# A minibinder against the helical face of GreA

The target was the bacterial transcription elongation factor GreA: MSKKHLLTQEGLEKLKKELDLLTGQRRKEVIERIQEAVAHGDLSENADYAQAKEEQSFIEGRIQELEEILKNAEIIKAGGHSNIVTVGSTVKVHANGSERSYTIVGSNEANPAAGKISNESVVGQKLLGSKRGDKVSIETPGGKSMYEVLEIS

The starting design was a 74-residue minibinder: GERERLVREVKRKIRAARKRAVTGIPRFRRLILRDAKKEGGPPDDVHLNLFRRPVKFMVRTYKKEARRLLRLLQ

Predicted complex (target, then binder):
């Protein structure tokens, strides 16, 4: 069974644009570069040919990946007014003596530096389904830590 | 010997990966700037991903071969 990919509407549009640029422009351009290199004859030392073939492999692999993601995409709403932590929620927690905010997103949109954590991560999984005031124990590399849910938005 | 052959092979792969990065990174940057210009604005997140992903692949390939070389010289 194919993995479902959770995306915001914005994320879906970005992936569709990337796919369009790859299939409509980059694929064609790299094919032309390969054809030009072949026409020049000496492929054994042709750096342009080797580079174009590598780029082609990357482009085709990324296209296949994007097609799979888009085929199995499920749209989620960014943010909400739910009393329960769901994918798309931003959760303010108290942990380790400080307050932090996490936005729970699908793995394709995860960006830990921006506070966007995957719903498949340890922290994300433990926070899903929580309510304001809940305390959850989360195992981190330094041991178990208690996370208290302060706000859900 | 066999060790010397493996070291030469890894060094060749490192040089090839470096050459691809030196020529490929500026090309990818030019392509995203061209695409953004056609759209009438600065590069957006999609354009940046079209740059970042192939660059990360090239860097990862280089680091892989460098680590292999270090193991062979131990």
């Amino acid at each position: 069974m194919s993995k479902k990919h959770l995306l915001t509407q914005e994320g879906l549009e970005k992936l569709k644009k990337e796919l369009d640029l790859l299939t409509g422009q980059r694929r064609k351009e790299v094919i032309e570069r390969i054809q030009e290199a072949v026409a020049h004859g000496d492929l054994s030392e042709n750096a342009d040919y080797a580079q174009a073939k590598e780029e082609q492999s990357f482009i085709e692999g990324r296209i296949q990946e994007l097609e799979e993601i888009l085929k199995n995409a499920e749209i989620i709403k960014a943010g909400g007014h739910s009393n329960i932590v769901t994918v798309g929620s931003t959760v303010k927690v108290h942990a380790n003596g400080s307050e932090r905010s996490y936005t729970i997103v699908g793995s394709n949109e995860a960006n830990p530096a921006a506070g966007k954590i995957s719903n498949e991560s340890v922290v994300g999984q433990k926070l899903l389904g929580s309510k304001r005031g809940d305390k959850v124990s989360i195992e981190t590399p330094g041991g178990k830590s208690m996370y208290e849910v302060l706000e859900i938005s | 010997g066999e060790r010397e052959r493996l070291v030469r092979e890894v060094k060749r792969k490192i040089r090839a990966a470096r050459k691809r990065a030196v020529t490929g990174i500026p090309r990818f940057r030019r392509l995203i700037l061209r695409d953004a210009k056609k759209e009438g604005g600065p590069p957006d997140d999609v354009h940046l991903n079209l740059f970042r992903r192939p660059v990360k692949f090239m860097v990862r390939t280089y680091k892989k071969e460098a680590r292999r070389l270090l193991r062979l010289l131990q």

The site lay on GreA's helices, where Leu21, Leu22 and Phe58 offered hydrophobic surface among charged residues such as Lys14, Lys17, Arg26, Glu54 and Glu55. The binder met it with two helices and their connecting loop. All structures and binding effects here came from computed models of the complex, not from measurements. Each step was compared with the working design, the best up to that point.

## Helix 1 beside GreA's Arg26 and Lys17

The first step, I32H, made the modelled interaction much weaker. Binder Ile32 had only grazed GreA's Arg26, yet with histidine the binder could not be placed reliably. So marginal a contact does not explain the loss.

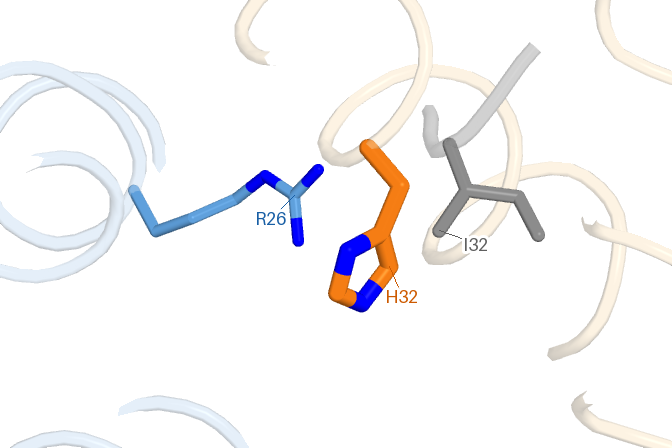
I32H is overlaid on the earlier pose near GreA's Arg26, with the old side chain gray, the new one orange and target residues blue. Here and below, any dashes link polar atoms that lie close in one sampled model; some don't hold up in repeat predictions, and the text doesn't count them.

With E39M, predicted binding was sharply reduced. Binder Glu39 had formed a salt bridge with GreA's Lys17, which neutral methionine cannot do. No dependable complex emerged, suggesting that this charge pair helped hold the end of helix 1.

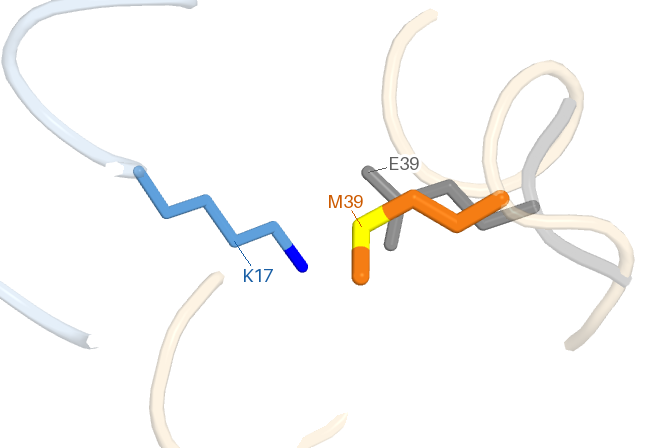
E39M is overlaid on the earlier pose beside GreA's Lys17.

P26A and L31D together ranked higher and became the working design. Binder Leu31 had rested against GreA's Arg26; aspartate kept that contact and added a salt bridge and a backbone hydrogen bond, despite lying near the target's like-charged Glu29. Binder Met58 also gained contact with GreA's Glu55. Position 26 of the binder had no consistent partner before or after, but replacing proline may have steadied helix 1, so either substitution could have contributed.

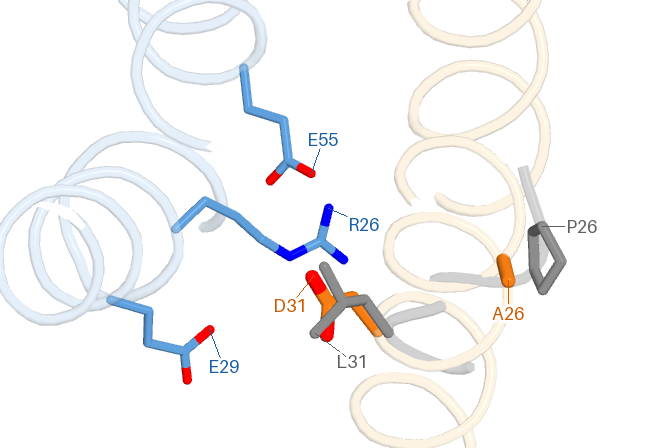
L31D and P26A are shown with GreA's Arg26, Glu29 and Glu55.

## The scaffold and the face toward Gln51, Glu54 and Phe58

The combination of K11R, V55A and A66V improved predicted binding and was carried forward. None of these positions consistently touched GreA in either form. Elsewhere, binder Arg27 gained a hydrogen bond to the target's Gln51, and binder Met58 settled against its Glu54. The helices may have shifted subtly, though no single substitution can be credited.

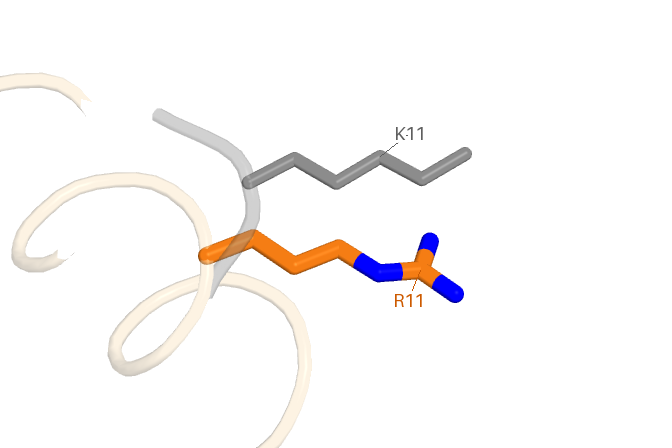
K11R is shown with no target residue close enough to draw.

Pairing R27A with K38R was predicted to be very harmful. Binder Arg27 had lain against GreA's Arg33, despite their like charges, while hydrogen-bonding to Gln51 and forming a salt bridge with Glu55. Binder Lys38 had merely brushed the target's Gln25. The variant had no trustworthy placement, and losing the long arginine seems the likelier cause, although it was not tested alone.

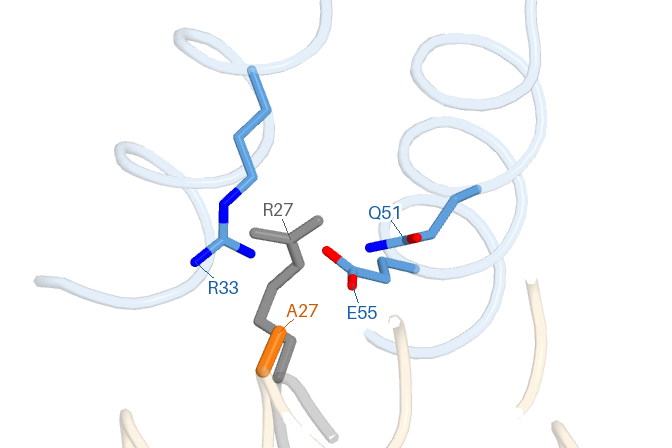
R27A is shown with GreA's Arg33, Gln51 and Glu55.

T61A weakened the modelled interaction. Binder Thr61, on helix 2, had leaned on GreA's Glu54, whereas the smaller alanine made no lasting contact. The hydrogen bond from binder Arg27 to the target's Gln51 also disappeared, and these losses may account for the result in this background.

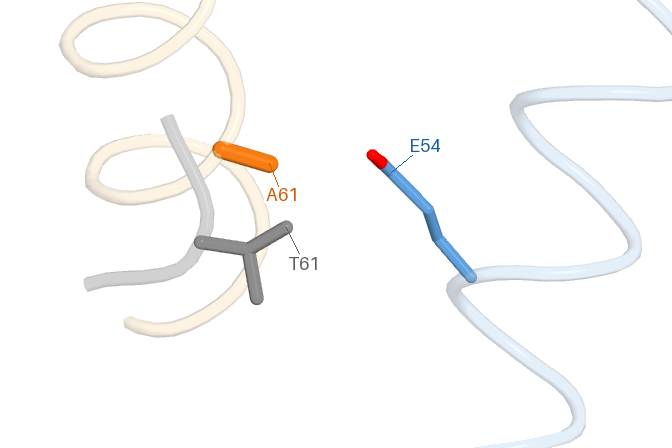
T61A is shown beside GreA's Glu54.

Next came G24E with F28N, which ranked far lower. Binder Gly24 had just reached GreA's Gln51, and binder Phe28 had covered its Glu55. The new complex was too uncertain to read. Glutamate may have crowded a tight space, or asparagine may have been a poor replacement for the ring's broad surface.

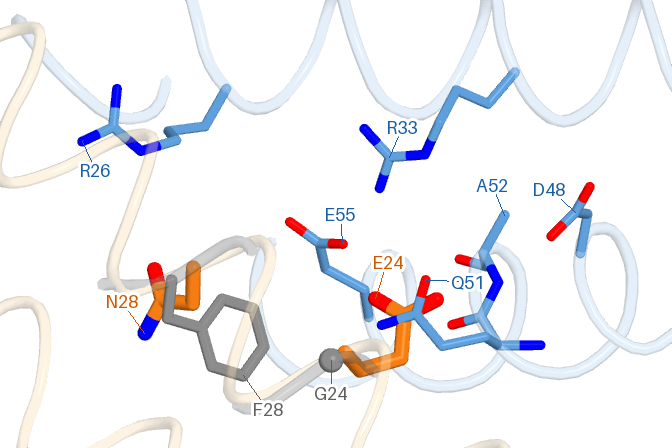
G24E and F28N are overlaid on the earlier pose near GreA's Arg26, Arg33, Gln51 and Glu55.

P54G was predicted to be helpful and joined the working design. Binder Pro54 had sat against GreA's Phe58, which glycine scarcely reached. Instead, binder Phe28 and Leu50 gained contact with that ring, and binder Phe57 with the target's Ser57. Removing proline plausibly relaxed helix 2 or made room for these larger side chains. The gain came even though binder Arg27 lost its salt bridge to GreA's Glu55 and binder Met58 left its Glu54.

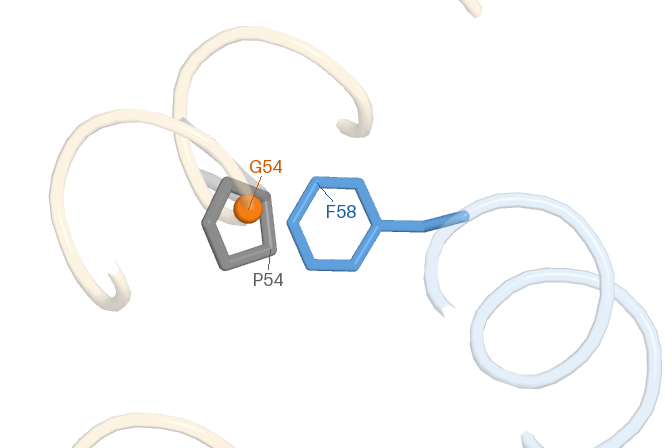
P54G is shown beside GreA's Phe58.

T61A returned alongside K64R, and predicted binding was essentially unchanged, so neither was kept. This time binder Ala61 preserved threonine's contact with GreA's Glu54. At binder position 64, neither lysine nor arginine had a steady target partner.

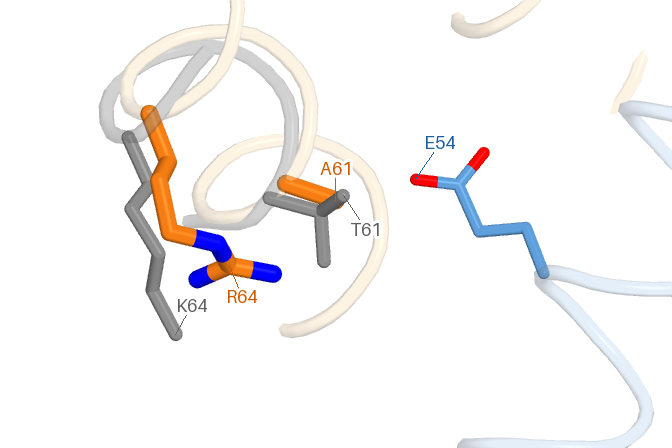
T61A and K64R are shown with GreA's Glu54.

The step combining R20L, F28L and E39R greatly weakened the modelled interaction. Binder Arg20, originally paired with GreA's Glu54, by now only skimmed its Ala50 and Gln51. Binder Phe28 had lain across the target's Glu55 and Phe58, and binder Glu39 had paired with its Lys17. No convincing arrangement remained. Losing the aromatic ring and setting a positive charge opposite lysine are both plausible causes, and R20L may have contributed.

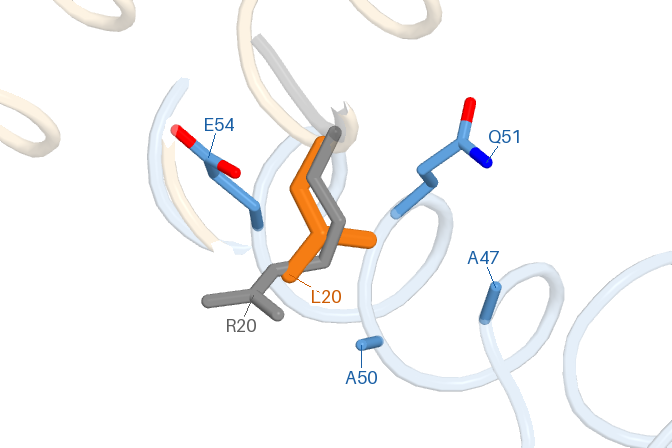
R20L is overlaid on the earlier pose near GreA's Ala47, Ala50, Gln51 and Glu54.

## Along helix 2 and across to helix 1

R27V, V46I and L50M together ranked far lower. Binder Val46 had nestled among GreA's Lys14, Lys17 and Glu18, and binder Leu50 among its Glu18, Leu21, Leu22 and Phe58. The variant could not be positioned with confidence. Both helix 2 replacements stayed hydrophobic, so shape may matter there, but replacing binder Arg27, which had flanked the target's Arg33, could equally be responsible.

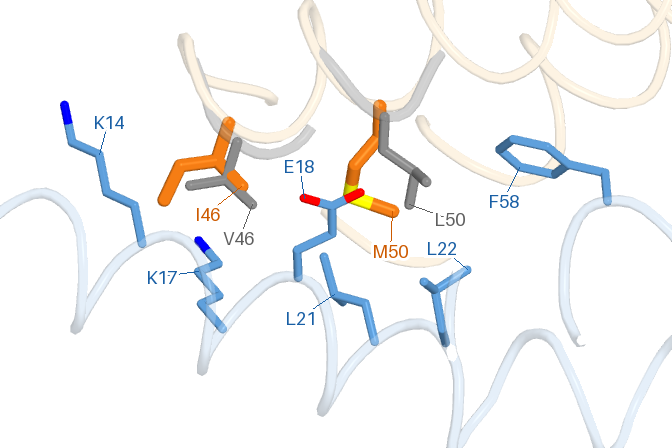
V46I and L50M are overlaid on the earlier pose among GreA's Lys14, Lys17, Glu18, Leu21, Leu22 and Phe58.

Combining R34K, V46T and F57M reduced predicted binding severely. Binder Arg34 had formed a salt bridge with GreA's Glu29, and binder Phe57 had rested on its Ser57 and Phe58. Lysine shortened the charged side chain, methionine removed a ring, and threonine put a hydroxyl where valine had met the target's Lys14, Lys17 and Glu18. No reliable complex resulted, and these effects could not be separated.

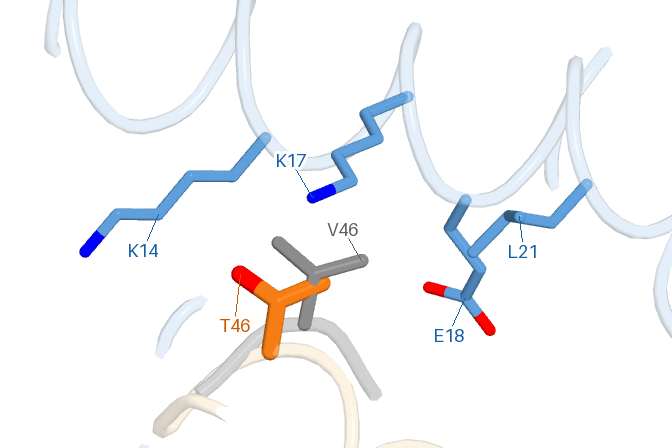
V46T is overlaid on the earlier pose near GreA's Lys14, Lys17, Glu18 and Leu21.

K56R with T61A was predicted to be harmless, but offered no gain and was not retained. Binder position 56 stayed positively charged and without a regular target contact, while alanine at 61 again reached GreA's Glu54, as threonine had.

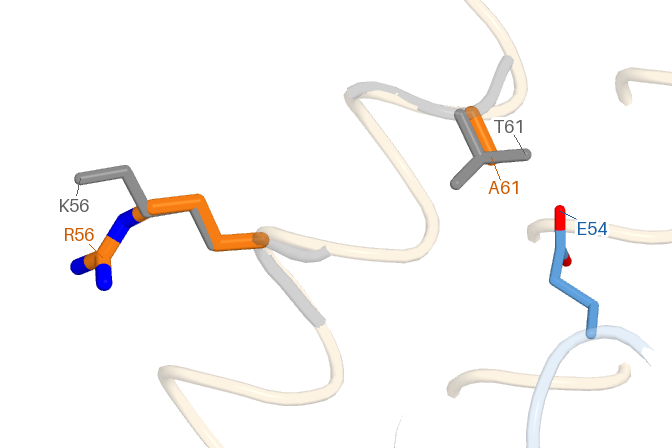
T61A and K56R are shown with GreA's Glu54.

After L50R alone, the modelled interaction was far weaker. Binder Leu50 had fitted against GreA's Leu21, Leu22 and Phe58, with Glu18 alongside, and the arginine variant found no well-defined position. A long, charged side chain probably suited this largely hydrophobic patch poorly, even with a glutamate nearby.

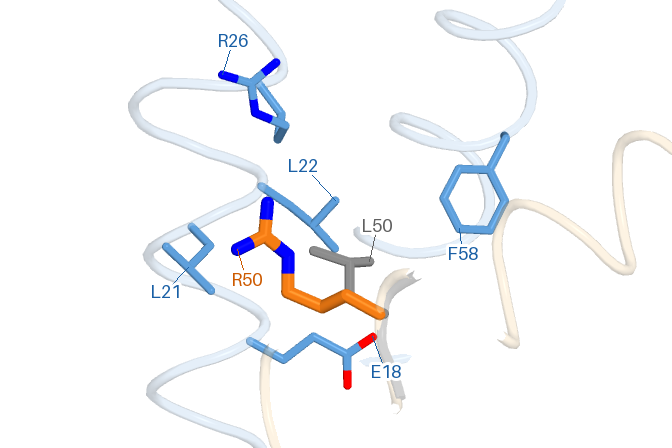
L50R is overlaid on the earlier pose among GreA's Glu18, Leu21, Leu22, Arg26 and Phe58.

T61A, tried again by itself, left predicted binding about the same and was not adopted. Alanine kept the contact with GreA's Glu54, and binder Thr23 gained a hydrogen bond to the target's Gln51. Only P54G distinguished this background from the one in which T61A had hurt, suggesting that the repacked interface depended less on threonine.

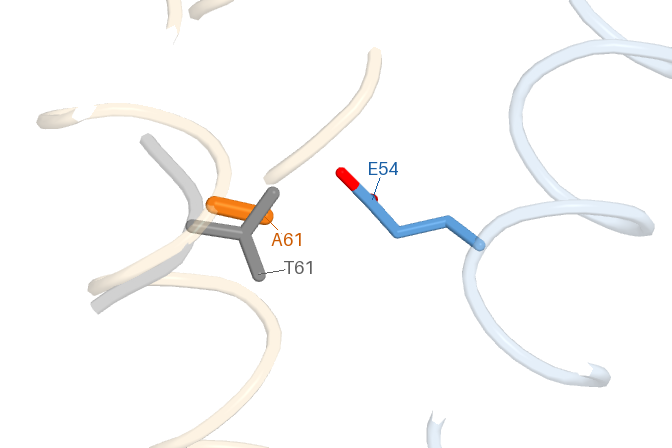
T61A is shown next to GreA's Glu54.

A step joining D31S, L50M and R53A ranked lower. Binder Ser31 offered GreA's Arg26 a hydrogen bond in place of aspartate's salt bridge. Binder Met50 kept the target's Glu18, Leu21 and Leu22 but exchanged Phe58 for Arg26. Binder Ala53 still touched GreA's Phe58, while losing arginine's contact with the like-charged Arg62. The hydrogen bond from binder Thr23 to the target's Gln51 reappeared, apparently without offsetting the combined losses.

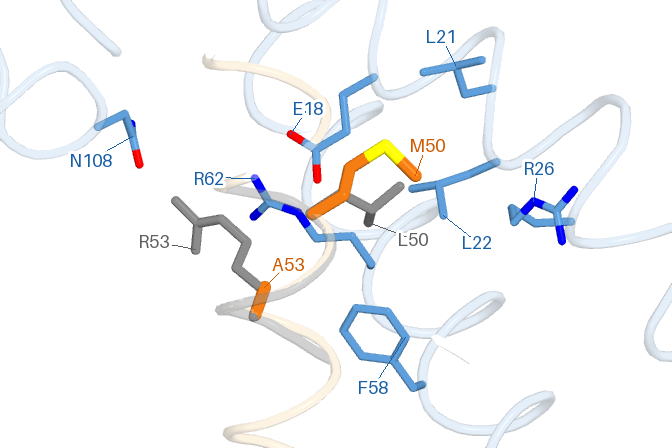
L50M and R53A are shown with GreA's Glu18, Leu21, Leu22, Arg26, Phe58 and Arg62.

## The edges at Gln51 and Lys14

R20W was predicted to be strongly harmful. Where binder Arg20 had hardly met GreA's Ala50 and Gln51, tryptophan pressed against Gln51 and hydrogen-bonded to it. Elsewhere, binder Phe57 lost contact with the target's Ser57, and binder Asp31 no longer lay near its Glu55. The bulky ring may have shifted the binder, but the contacts do not explain so large a drop.

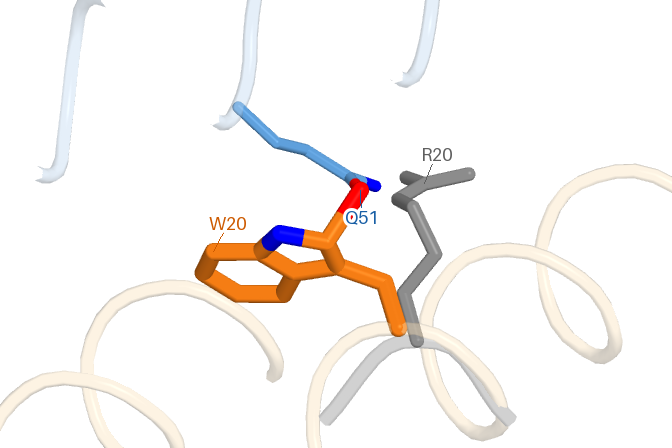
R20W is shown beside GreA's Gln51, with the old binder overlaid on the new pose.

With V46Q and R52S, predicted binding was greatly reduced. Binder Arg52 had no persistent target contact, whereas binder Val46 had sat among GreA's Lys14, Lys17 and Glu18. The variant's placement was unresolved. A longer, polar glutamine may have fitted that niche badly, although serine could also have destabilized helix 2.

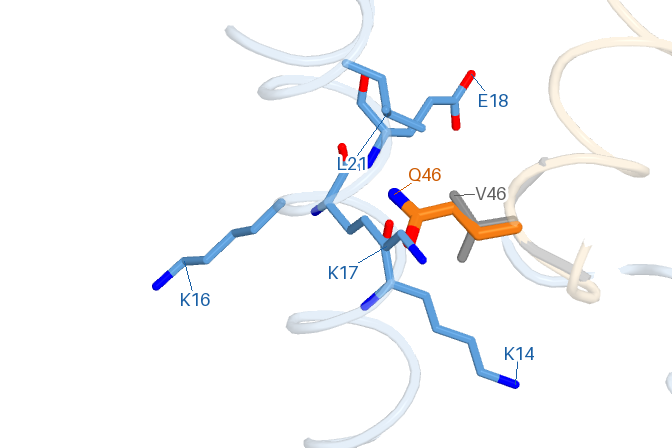
V46Q is overlaid on the earlier pose near GreA's Lys14, Lys17, Glu18 and Leu21.

## The whole interface

The best design carried K11R, P26A, L31D, P54G, V55A and A66V. It ranked far higher than the start, and its interface was predicted with confidence.

Its sequence was: GERERLVREVRRKIRAARKRAVTGIARFRRDILRDAKKEGGPPDDVHLNLFRRGAKFMVRTYKKEVRRLLRLLQ

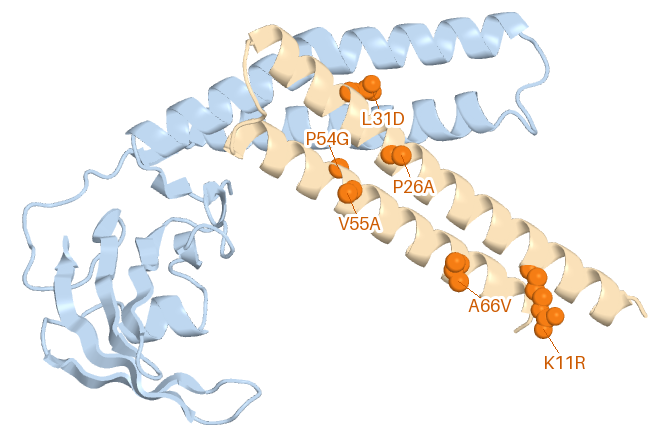
The final complex is shown with GreA pale blue, the binder pale orange and side chains that differ from the start as orange spheres.

The predictions favored a hydrophobic center bordered by complementary charges. On the binder, that meant compact Val46 against GreA's Lys14, Lys17 and Glu18, Leu50 on its leucine patch, and aromatic Phe28 and Phe57 around its Phe58, with glycine preferred to proline at binder position 54. Acidic binder residues met the target's basic ones: Asp31 and Asp35 at Arg26, Glu39 and Asp44 at Lys17, and Asp45 at Lys14. Binder Arg34 paired with GreA's Glu29, while binder Arg27 and Arg53 supplied long side chains for packing. Many of these positions were changed only in combination, and Asp35, Asp44 and Asp45 were never varied, so their individual importance remains uncertain.

The models disfavored arginine at binder position 50, loss of the acid at 39, histidine at 32 and tryptophan at 20, as well as every combination that replaced Arg27, Phe28 or Val46. They tolerated alanine at 61 once Gly54 was in place.